Tuning a minibinder against a ParE-like toxin

The target is a ParE-like toxin domain protein from a type II toxin-antitoxin system of Bacillota bacteria. Its site combines strands bearing acidic and hydrophobic side chains with neighboring helices and loops.

Target sequence: MNRQVPLKLEILPRAKRFFKSIRRDKELSQKFQKQIKNLQLNPSLGTLKSGDLGGVFSMDIRHNKVEYELAYCVEQLEDGKILLIILAGTRENFYNELKTYMKTTTRLKRH

The starting binder is a helical protein of 83 residues: PESPAELAALLRELKQLARSGNFRRLRAIIREDPDRVARLFERLARRGRLFQALSVARQARSAVLKDPRLRELYRRYREALSQ

In silico complex, binder last:
């Protein structure tokens, strides 16, 4: 019997804000929590993206006729693999928002 | 100071070391010349590749957090993703 250890979980801040925004909807929150636990055991359950989003997976979650999306990836760190939750939200404009988020630019002054 | 081509080669090397699990060498590169790694991260951030800079930093977090300049860049870049 080859029981797998769940991946450690890290959640990026914009996804955290989304999860806080839905916390009063207990059914939706539980659906996300259950899917994330499943992904920690088997990240291949989602759909692997291509192009600008290469290496990123997505998973659809339906709730009360609304479609939600969860974007994540797996990263190999020095102390093991993690499941990294990148973004979550409703399907409307989700992938454009994800592309923009992953291309975030900062202008850091040189001192 | 490194050329853009030299920084691109550094990035490729760091990513390859992480993919192969050679974290000892990855950390050594960072510890040997943290300013060069900082310049790589700054270039990535300016060119819309902040997520990739943070990915590399996460892969060798212990070495990054030990250097004051890299630690501050890591903190700032994580904060930028919270916007």
């Amino acid at each position: 019997m080859n029981r797998q250890v769940p991946l450690k979980l890290e959640i990026l801040p914009r996804a955290k804000r989304f999860f806080k925004s839905i916390r009063r909807d207990k059914e939706l929150s539980q659906k996300f929590q259950k899917q994330i636990k499943n992904l920690q055991l088997n990240p291949s359950l989602g759909t692997l993206k291509s192009g600008d989003l290469g290496g990123v997976f997505s998973m659809d979650i339906r709730h009360n006729k609304v479609e939600y999306e969860l974007a994540y990836c797996v990263e190999q760190l020095e102390d093991g693999k993690i499941l990294l939750i990148i973004l979550a939200g409703t399907r409307e404009n989700f992938y454009n928002e994800l592309k923009t988020y992953m291309k975030t630019t900062t202008r850091l002054k040189r001192h | 100071p490194e050329s853009p081509a030299e920084l691109a080669a550094l990035l490729r090397e760091l990513k390859q070391l992480a993919r192969s699990g050679n974290f000892r060498r990855l950390r050594a590169i960072i510890r040997e010349d943290p300013d060069r790694v900082a310049r790589l991260f700054e270039r990535l951030a300016r060119r819309g590749r902040l997520f990739q800079a943070l990915s590399v930093a996460r892969q060798a977090r212990s070495a990054v957090l030990k250097d004051p300049r890299l630690r501050e860049l890591y903190r700032r870049y994580r904060e930028a993703l919270s916007q």

On the target, the site includes the acidic E10, E75 and E78, the hydrophobic L12, L77, L84 and I86, and a stretch from Y101 to T106. All structures and effects on binding described here are computed from a model's assessment of the interface, not measured. Each variant is compared with the best design so far, called the parent sequence.

What does Q59K do? The binder's Q59, in helix 4, rests against the target's L77. Result: predicted affinity falls. The model finds no reliable binding arrangement, perhaps because a charged lysine is a poor neighbor for leucine.

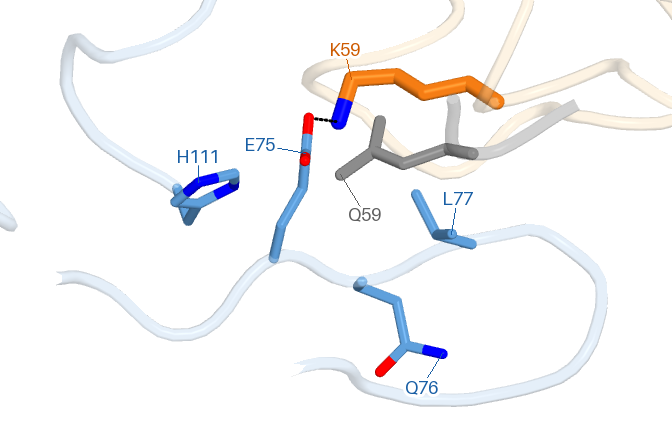
Q59K near target E75, Q76, L77 and H111, with the old side chain gray, the new one orange and target residues blue. The close-ups each come from a single predicted structure, whose polar contacts are dashed; a bond that most other predictions lack is treated as absent in the text.

How does F23Y fare? F23, in binder helix 2, lies against target Q76, L77 and E78. Result: the predicted effect is strongly negative. The binder cannot be placed with confidence. Tyrosine adds only a hydroxyl, which suggests little tolerance here for extra length or polarity.

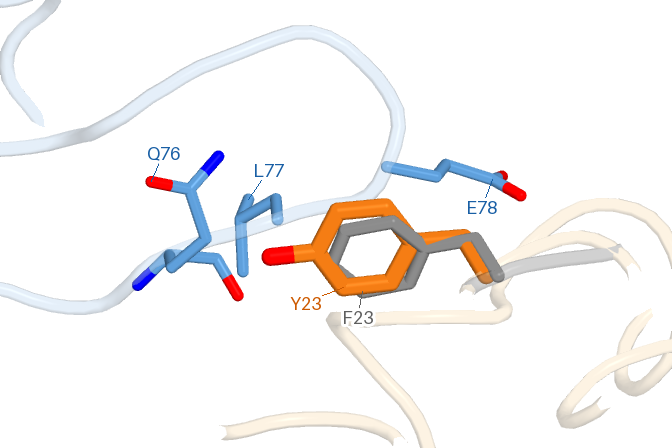
F23Y laid onto the parent's pose, with target Q76, L77 and E78.

What about R78I? The binder's R78, in helix 6, only grazes target P13. Result: the change is expected to reduce affinity. No dependable pose emerges, and so faint an original contact does not explain why.

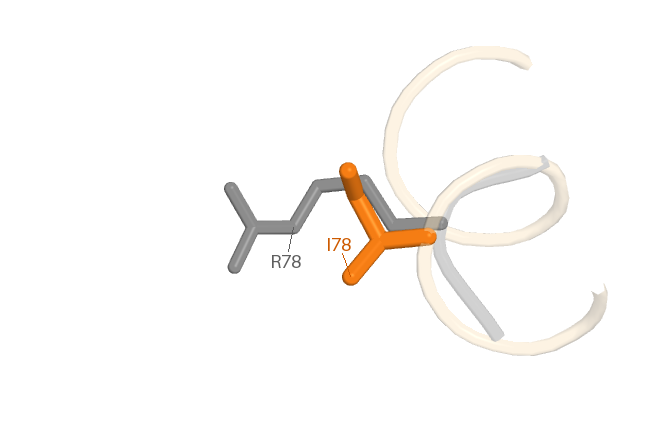
R78I laid onto the parent's pose, with no target residue close enough to draw.

What happens with Q59S+L81M? Binder Q59 leans on target L77, while L81 in helix 6 sits against target Y101 and T104 and hydrogen-bonds to Y101 through its backbone. Result: predicted affinity rises sharply, and this becomes the parent sequence. S59 makes a backbone-to-backbone hydrogen bond with target E78, and M81 keeps the leucine's contacts. A small serine may let the backbones approach, and flexible methionine may fit its neighbors better, but this variant cannot divide the credit.

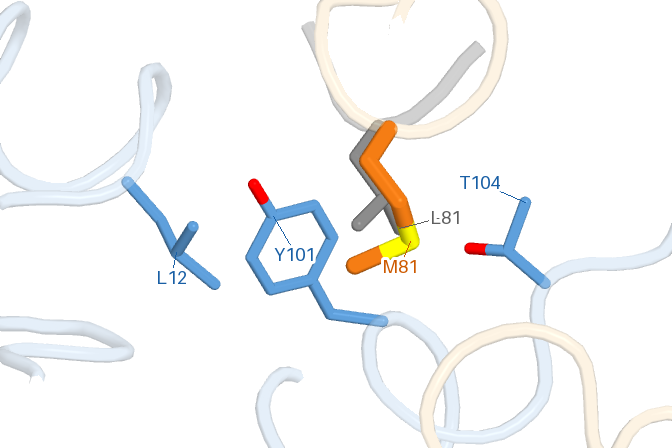
L81M with target L12, Y101 and T104.

Does L50I matter? L50, in binder helix 4, touches target T104 and T105, and its backbone hydrogen-bonds to that of T104. Result: the change is expected to enhance affinity, and it joins the parent sequence. I50 has the same partners, so the contacts do not explain the gain. Branching closer to the backbone may suit the threonine loop's shape.

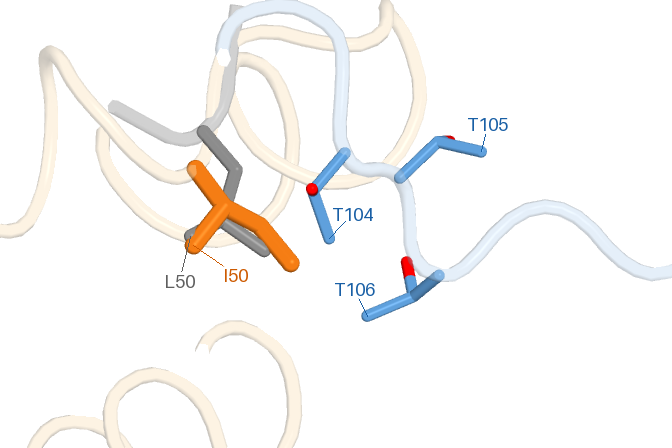
L50I with target T104, T105 and T106.

What does R58K do? R58, in binder helix 4, forms a salt bridge with target E75 and lies against L84. Result: predicted affinity falls steeply. No convincing complex is modelled. Lysine keeps the charge, so arginine's reach and broad hydrogen-bonding tip probably matter.

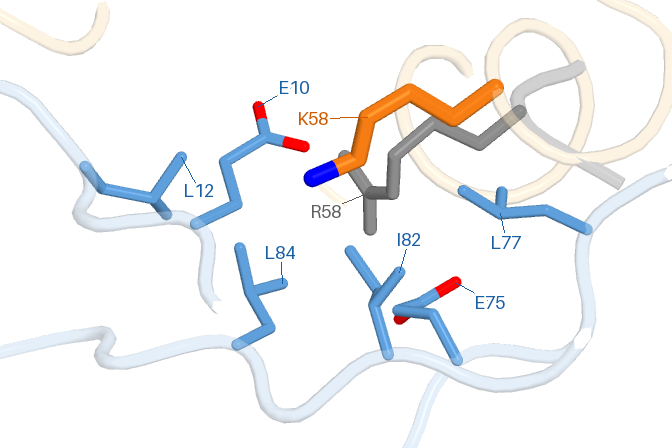
R58K with target E10, L12, E75, L77, I82 and L84.

How does F23I+A60H compare? Binder F23 covers target Q76 through E78, and the binder's loop residue A60 just brushes E78. Result: the predicted effect is strongly negative. I23 reaches only E78, H60 remains marginal, and binder R61 loses its backbone hydrogen bond to E78. Losing the broad ring is a plausible cause, though histidine may contribute.

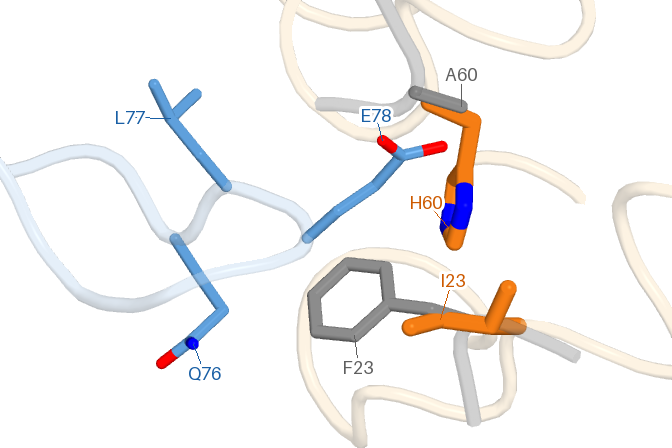
F23I+A60H with target Q76, L77 and E78.

What about G48T? G48, in a binder loop, skims the target from M102 to T105. Result: this is expected to reduce affinity greatly. The pose becomes uncertain. Glycine allows tight turns and close approaches, and a branched threonine could obstruct either.

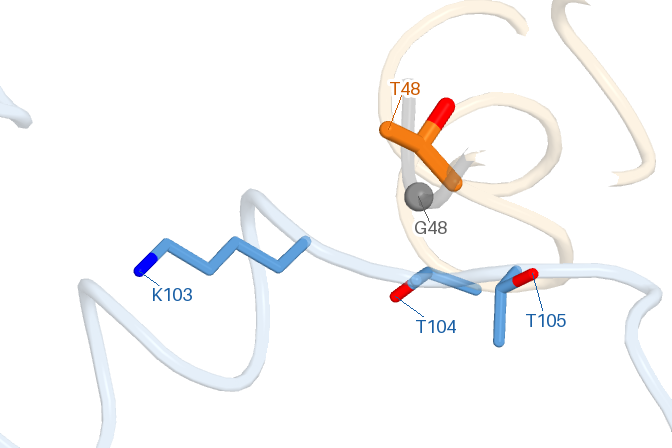
G48T laid onto the parent's pose, with target K103, T104 and T105.

What follows from R49K? R49, in binder helix 4, has only a glancing contact with target T104. Result: predicted affinity is about unchanged, and the parent sequence keeps R49. K49 is equally peripheral, which probably explains why either positive side chain serves.

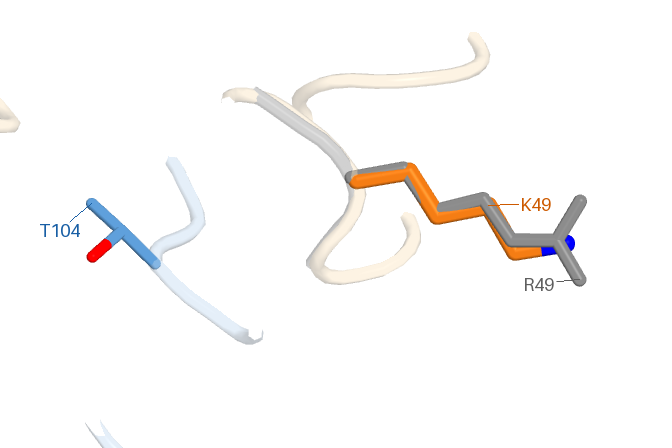
R49K with target T104.

How does A18V+M81S fare? A18, in binder helix 1, scarcely meets target Q76, while binder M81 nestles against target Y101 and T104. Result: predicted affinity falls a long way. The model settles on no trustworthy pose. Serine probably gives up hydrophobic packing and valine may crowd its surroundings, but their effects are not separated.

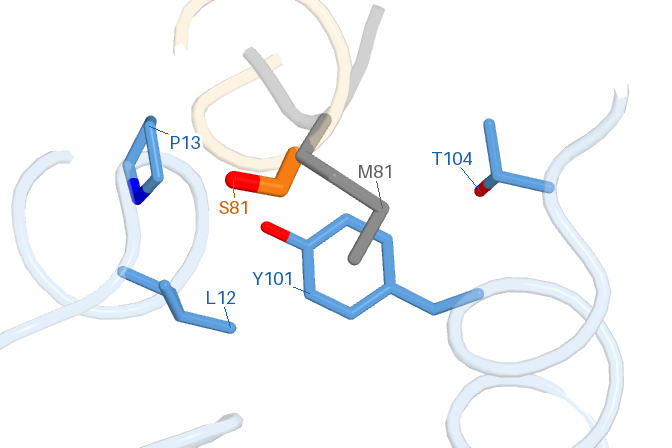
M81S laid onto the parent's pose, with target L12, P13, Y101 and T104.

What does A45M+S59M do? A45, in binder helix 3, sits against target T106 and makes backbone hydrogen bonds to T105 and T106. Binder S59 bonds to the backbone of target E78. Result: the predicted effect is heavily negative. M45 meets target L108 instead, M59 only grazes Q76 through E78, and the backbone bonds at both positions vanish. Binder R46 and I50 also lose their bonds to the threonine loop. Long side chains plausibly hold the backbones apart.

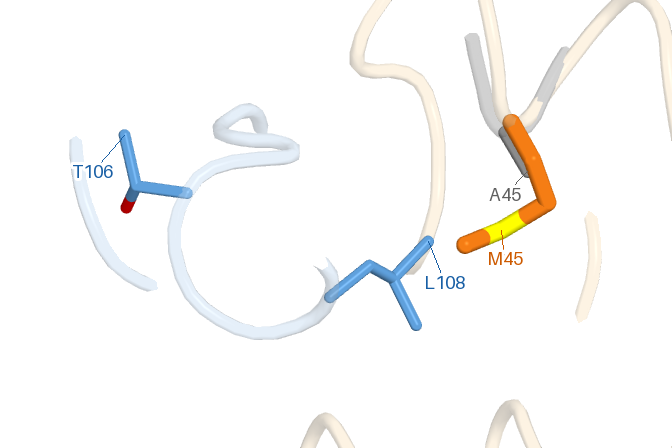
A45M with target T106 and L108.

What happens with A18F+R61V? Binder A18 is at the fringe of target Q76. R61, in helix 5, forms a salt bridge with target E10 and a backbone hydrogen bond to E78. Result: predicted affinity falls sharply. The binder adopts a different pose, with F18 on target L53 and G54 and V61 on L12. These new contacts apparently do not make up for the original arrangement.

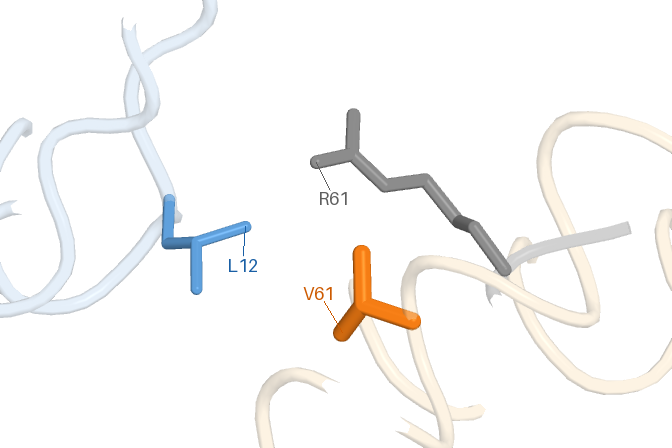
R61V with target L12, the old binder laid onto the new pose.

And R61W alone? Again the binder's arginine starts out paired with target E10 and bonded to E78. Result: the change is expected to reduce affinity substantially. W61 loses these interactions and hardly reaches E78. A neutral ring cannot replace the salt bridge, and its bulk may displace the backbone.

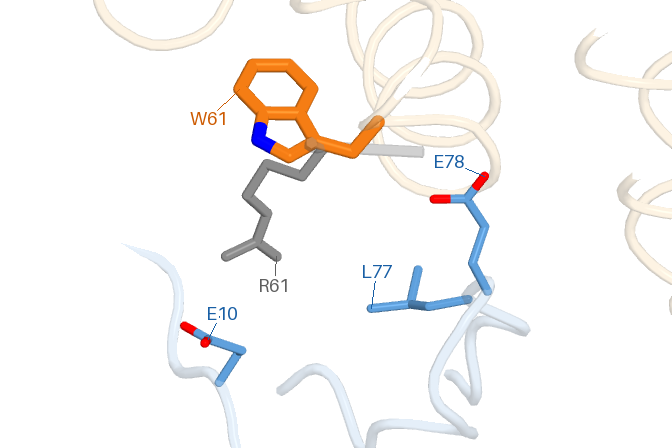
R61W with target E10, L77 and E78.

How does A18F+F23Q compare? Binder A18 lightly touches target Q76, and F23 spans Q76 through E78. Result: the predicted effect is strongly negative. Q23 rests on Q76 and hydrogen-bonds to the backbones of Q76 and L77, and binder S59 gains a bond to Q76. Binder F18, K15 and Q52 meet target L53, with F18 also on G54. However, binder A45 and R46 lose their bonds to the threonine loop, suggesting that the new contacts come at the cost of a more valuable anchor.

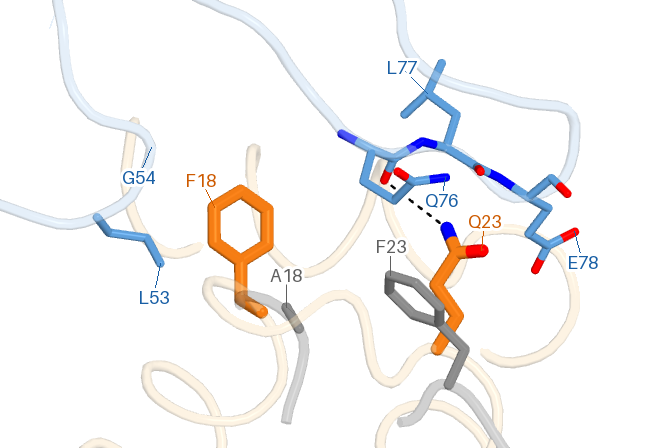
A18F+F23Q with target L53, G54, Q76, L77 and E78, the old binder laid onto the new pose.

What does the reversal M81L do? Binder M81 lies against target Y101 and T104, with a backbone hydrogen bond to Y101. Result: predicted affinity falls, so M81 stays. This isolates a contribution from methionine in the earlier paired change. Leucine keeps the same contacts, so the difference may lie in finer shape matching.

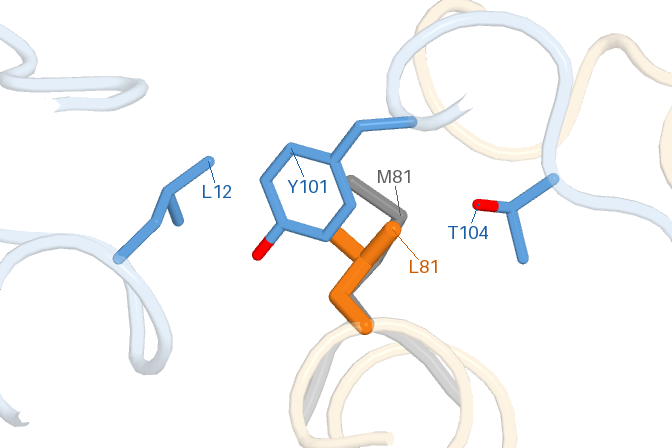
M81L with target L12, Y101 and T104.

What about A18L? The binder's alanine makes minimal contact with target Q76. Result: a large fall in affinity is predicted. L18 adds no real contact, and binder R61 loses its backbone bond to target E78. Extra bulk may disturb how the binder's helices sit together.

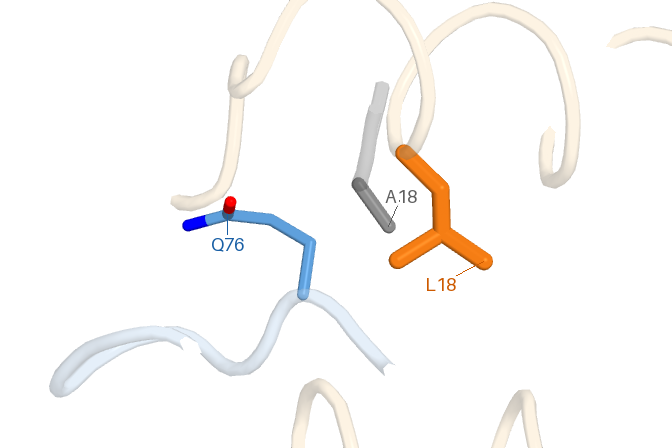
A18L with target Q76.

How does A45Y fare? Binder A45 tucks against target T106, its backbone bonded to T105 and T106. Result: predicted affinity falls steeply. Y45 finds no stable partner, and binder R46 and I50 lose their backbone bonds to target T105 and T104. As with methionine, the side chain seems too large for this close approach.

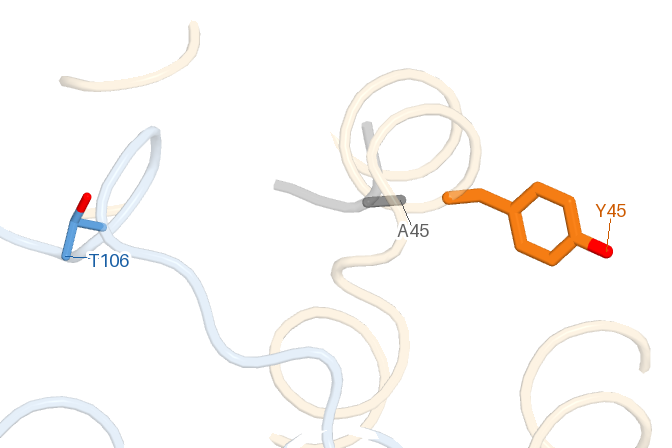
A45Y with target T106.

What does R58K+A80G do? Binder R58 pairs with target E75 and touches L84, while A80 in helix 6 only brushes target T104. Result: the pair is expected to reduce affinity greatly. No reliable pose is found. R58K alone behaves similarly, so any cost from glycine loosening the helix cannot be distinguished.

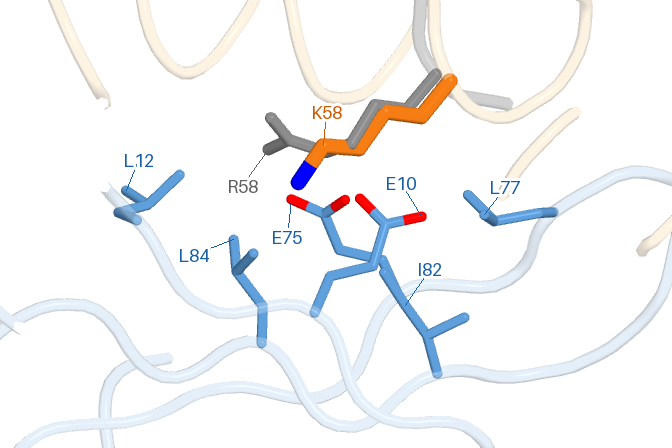
R58K laid onto the parent's pose, with target E10, L12, E75, L77, I82 and L84.

The best design overall is L50I+Q59S+L81M, with a confidently modelled interface and predicted affinity far above that of the start.

Final sequence: PESPAELAALLRELKQLARSGNFRRLRAIIREDPDRVARLFERLARRGRIFQALSVARSARSAVLKDPRLRELYRRYREAMSQ

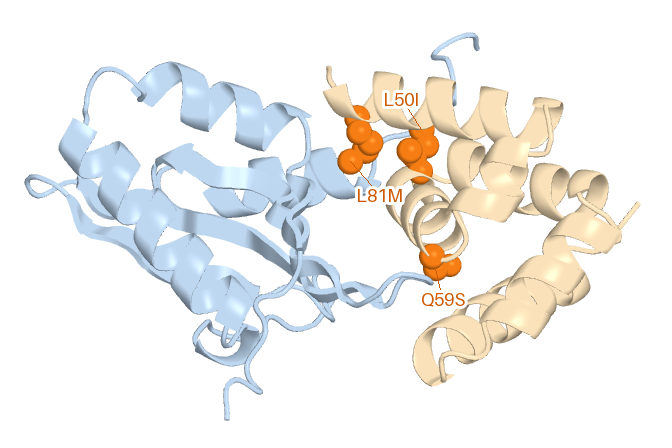
The final complex, with the target pale blue, the binder pale orange and side chains that differ from the start as orange spheres.

The predictions favor a binder that brings its backbone close to the target's loops around E78 and from T104 to T106. That means small residues at binder positions 45, 48 and 59, here alanine, glycine and serine, although serine's benefit is seen only alongside L81M. Alanine is also preferred at 18. For packing, they favor phenylalanine at 23 against target Q76 through E78, isoleucine at 50 against the threonines, and methionine at 81 against Y101 and T104. Arginines at 58 and 61 complement target E75 and E10.

Other modelled contacts go untested, including binder F51 on the target's hydrophobic L12, L84, I86 and M102, binder R27, S55 and S62 with the target's glutamates, and the binder's tail near target P13, R14 and R17. The predictions argue against bulk at 18, 45, 48 or 59, against replacing either arginine at 58 and 61, and against assuming that similar side chains are interchangeable, as F23Y and R58K show.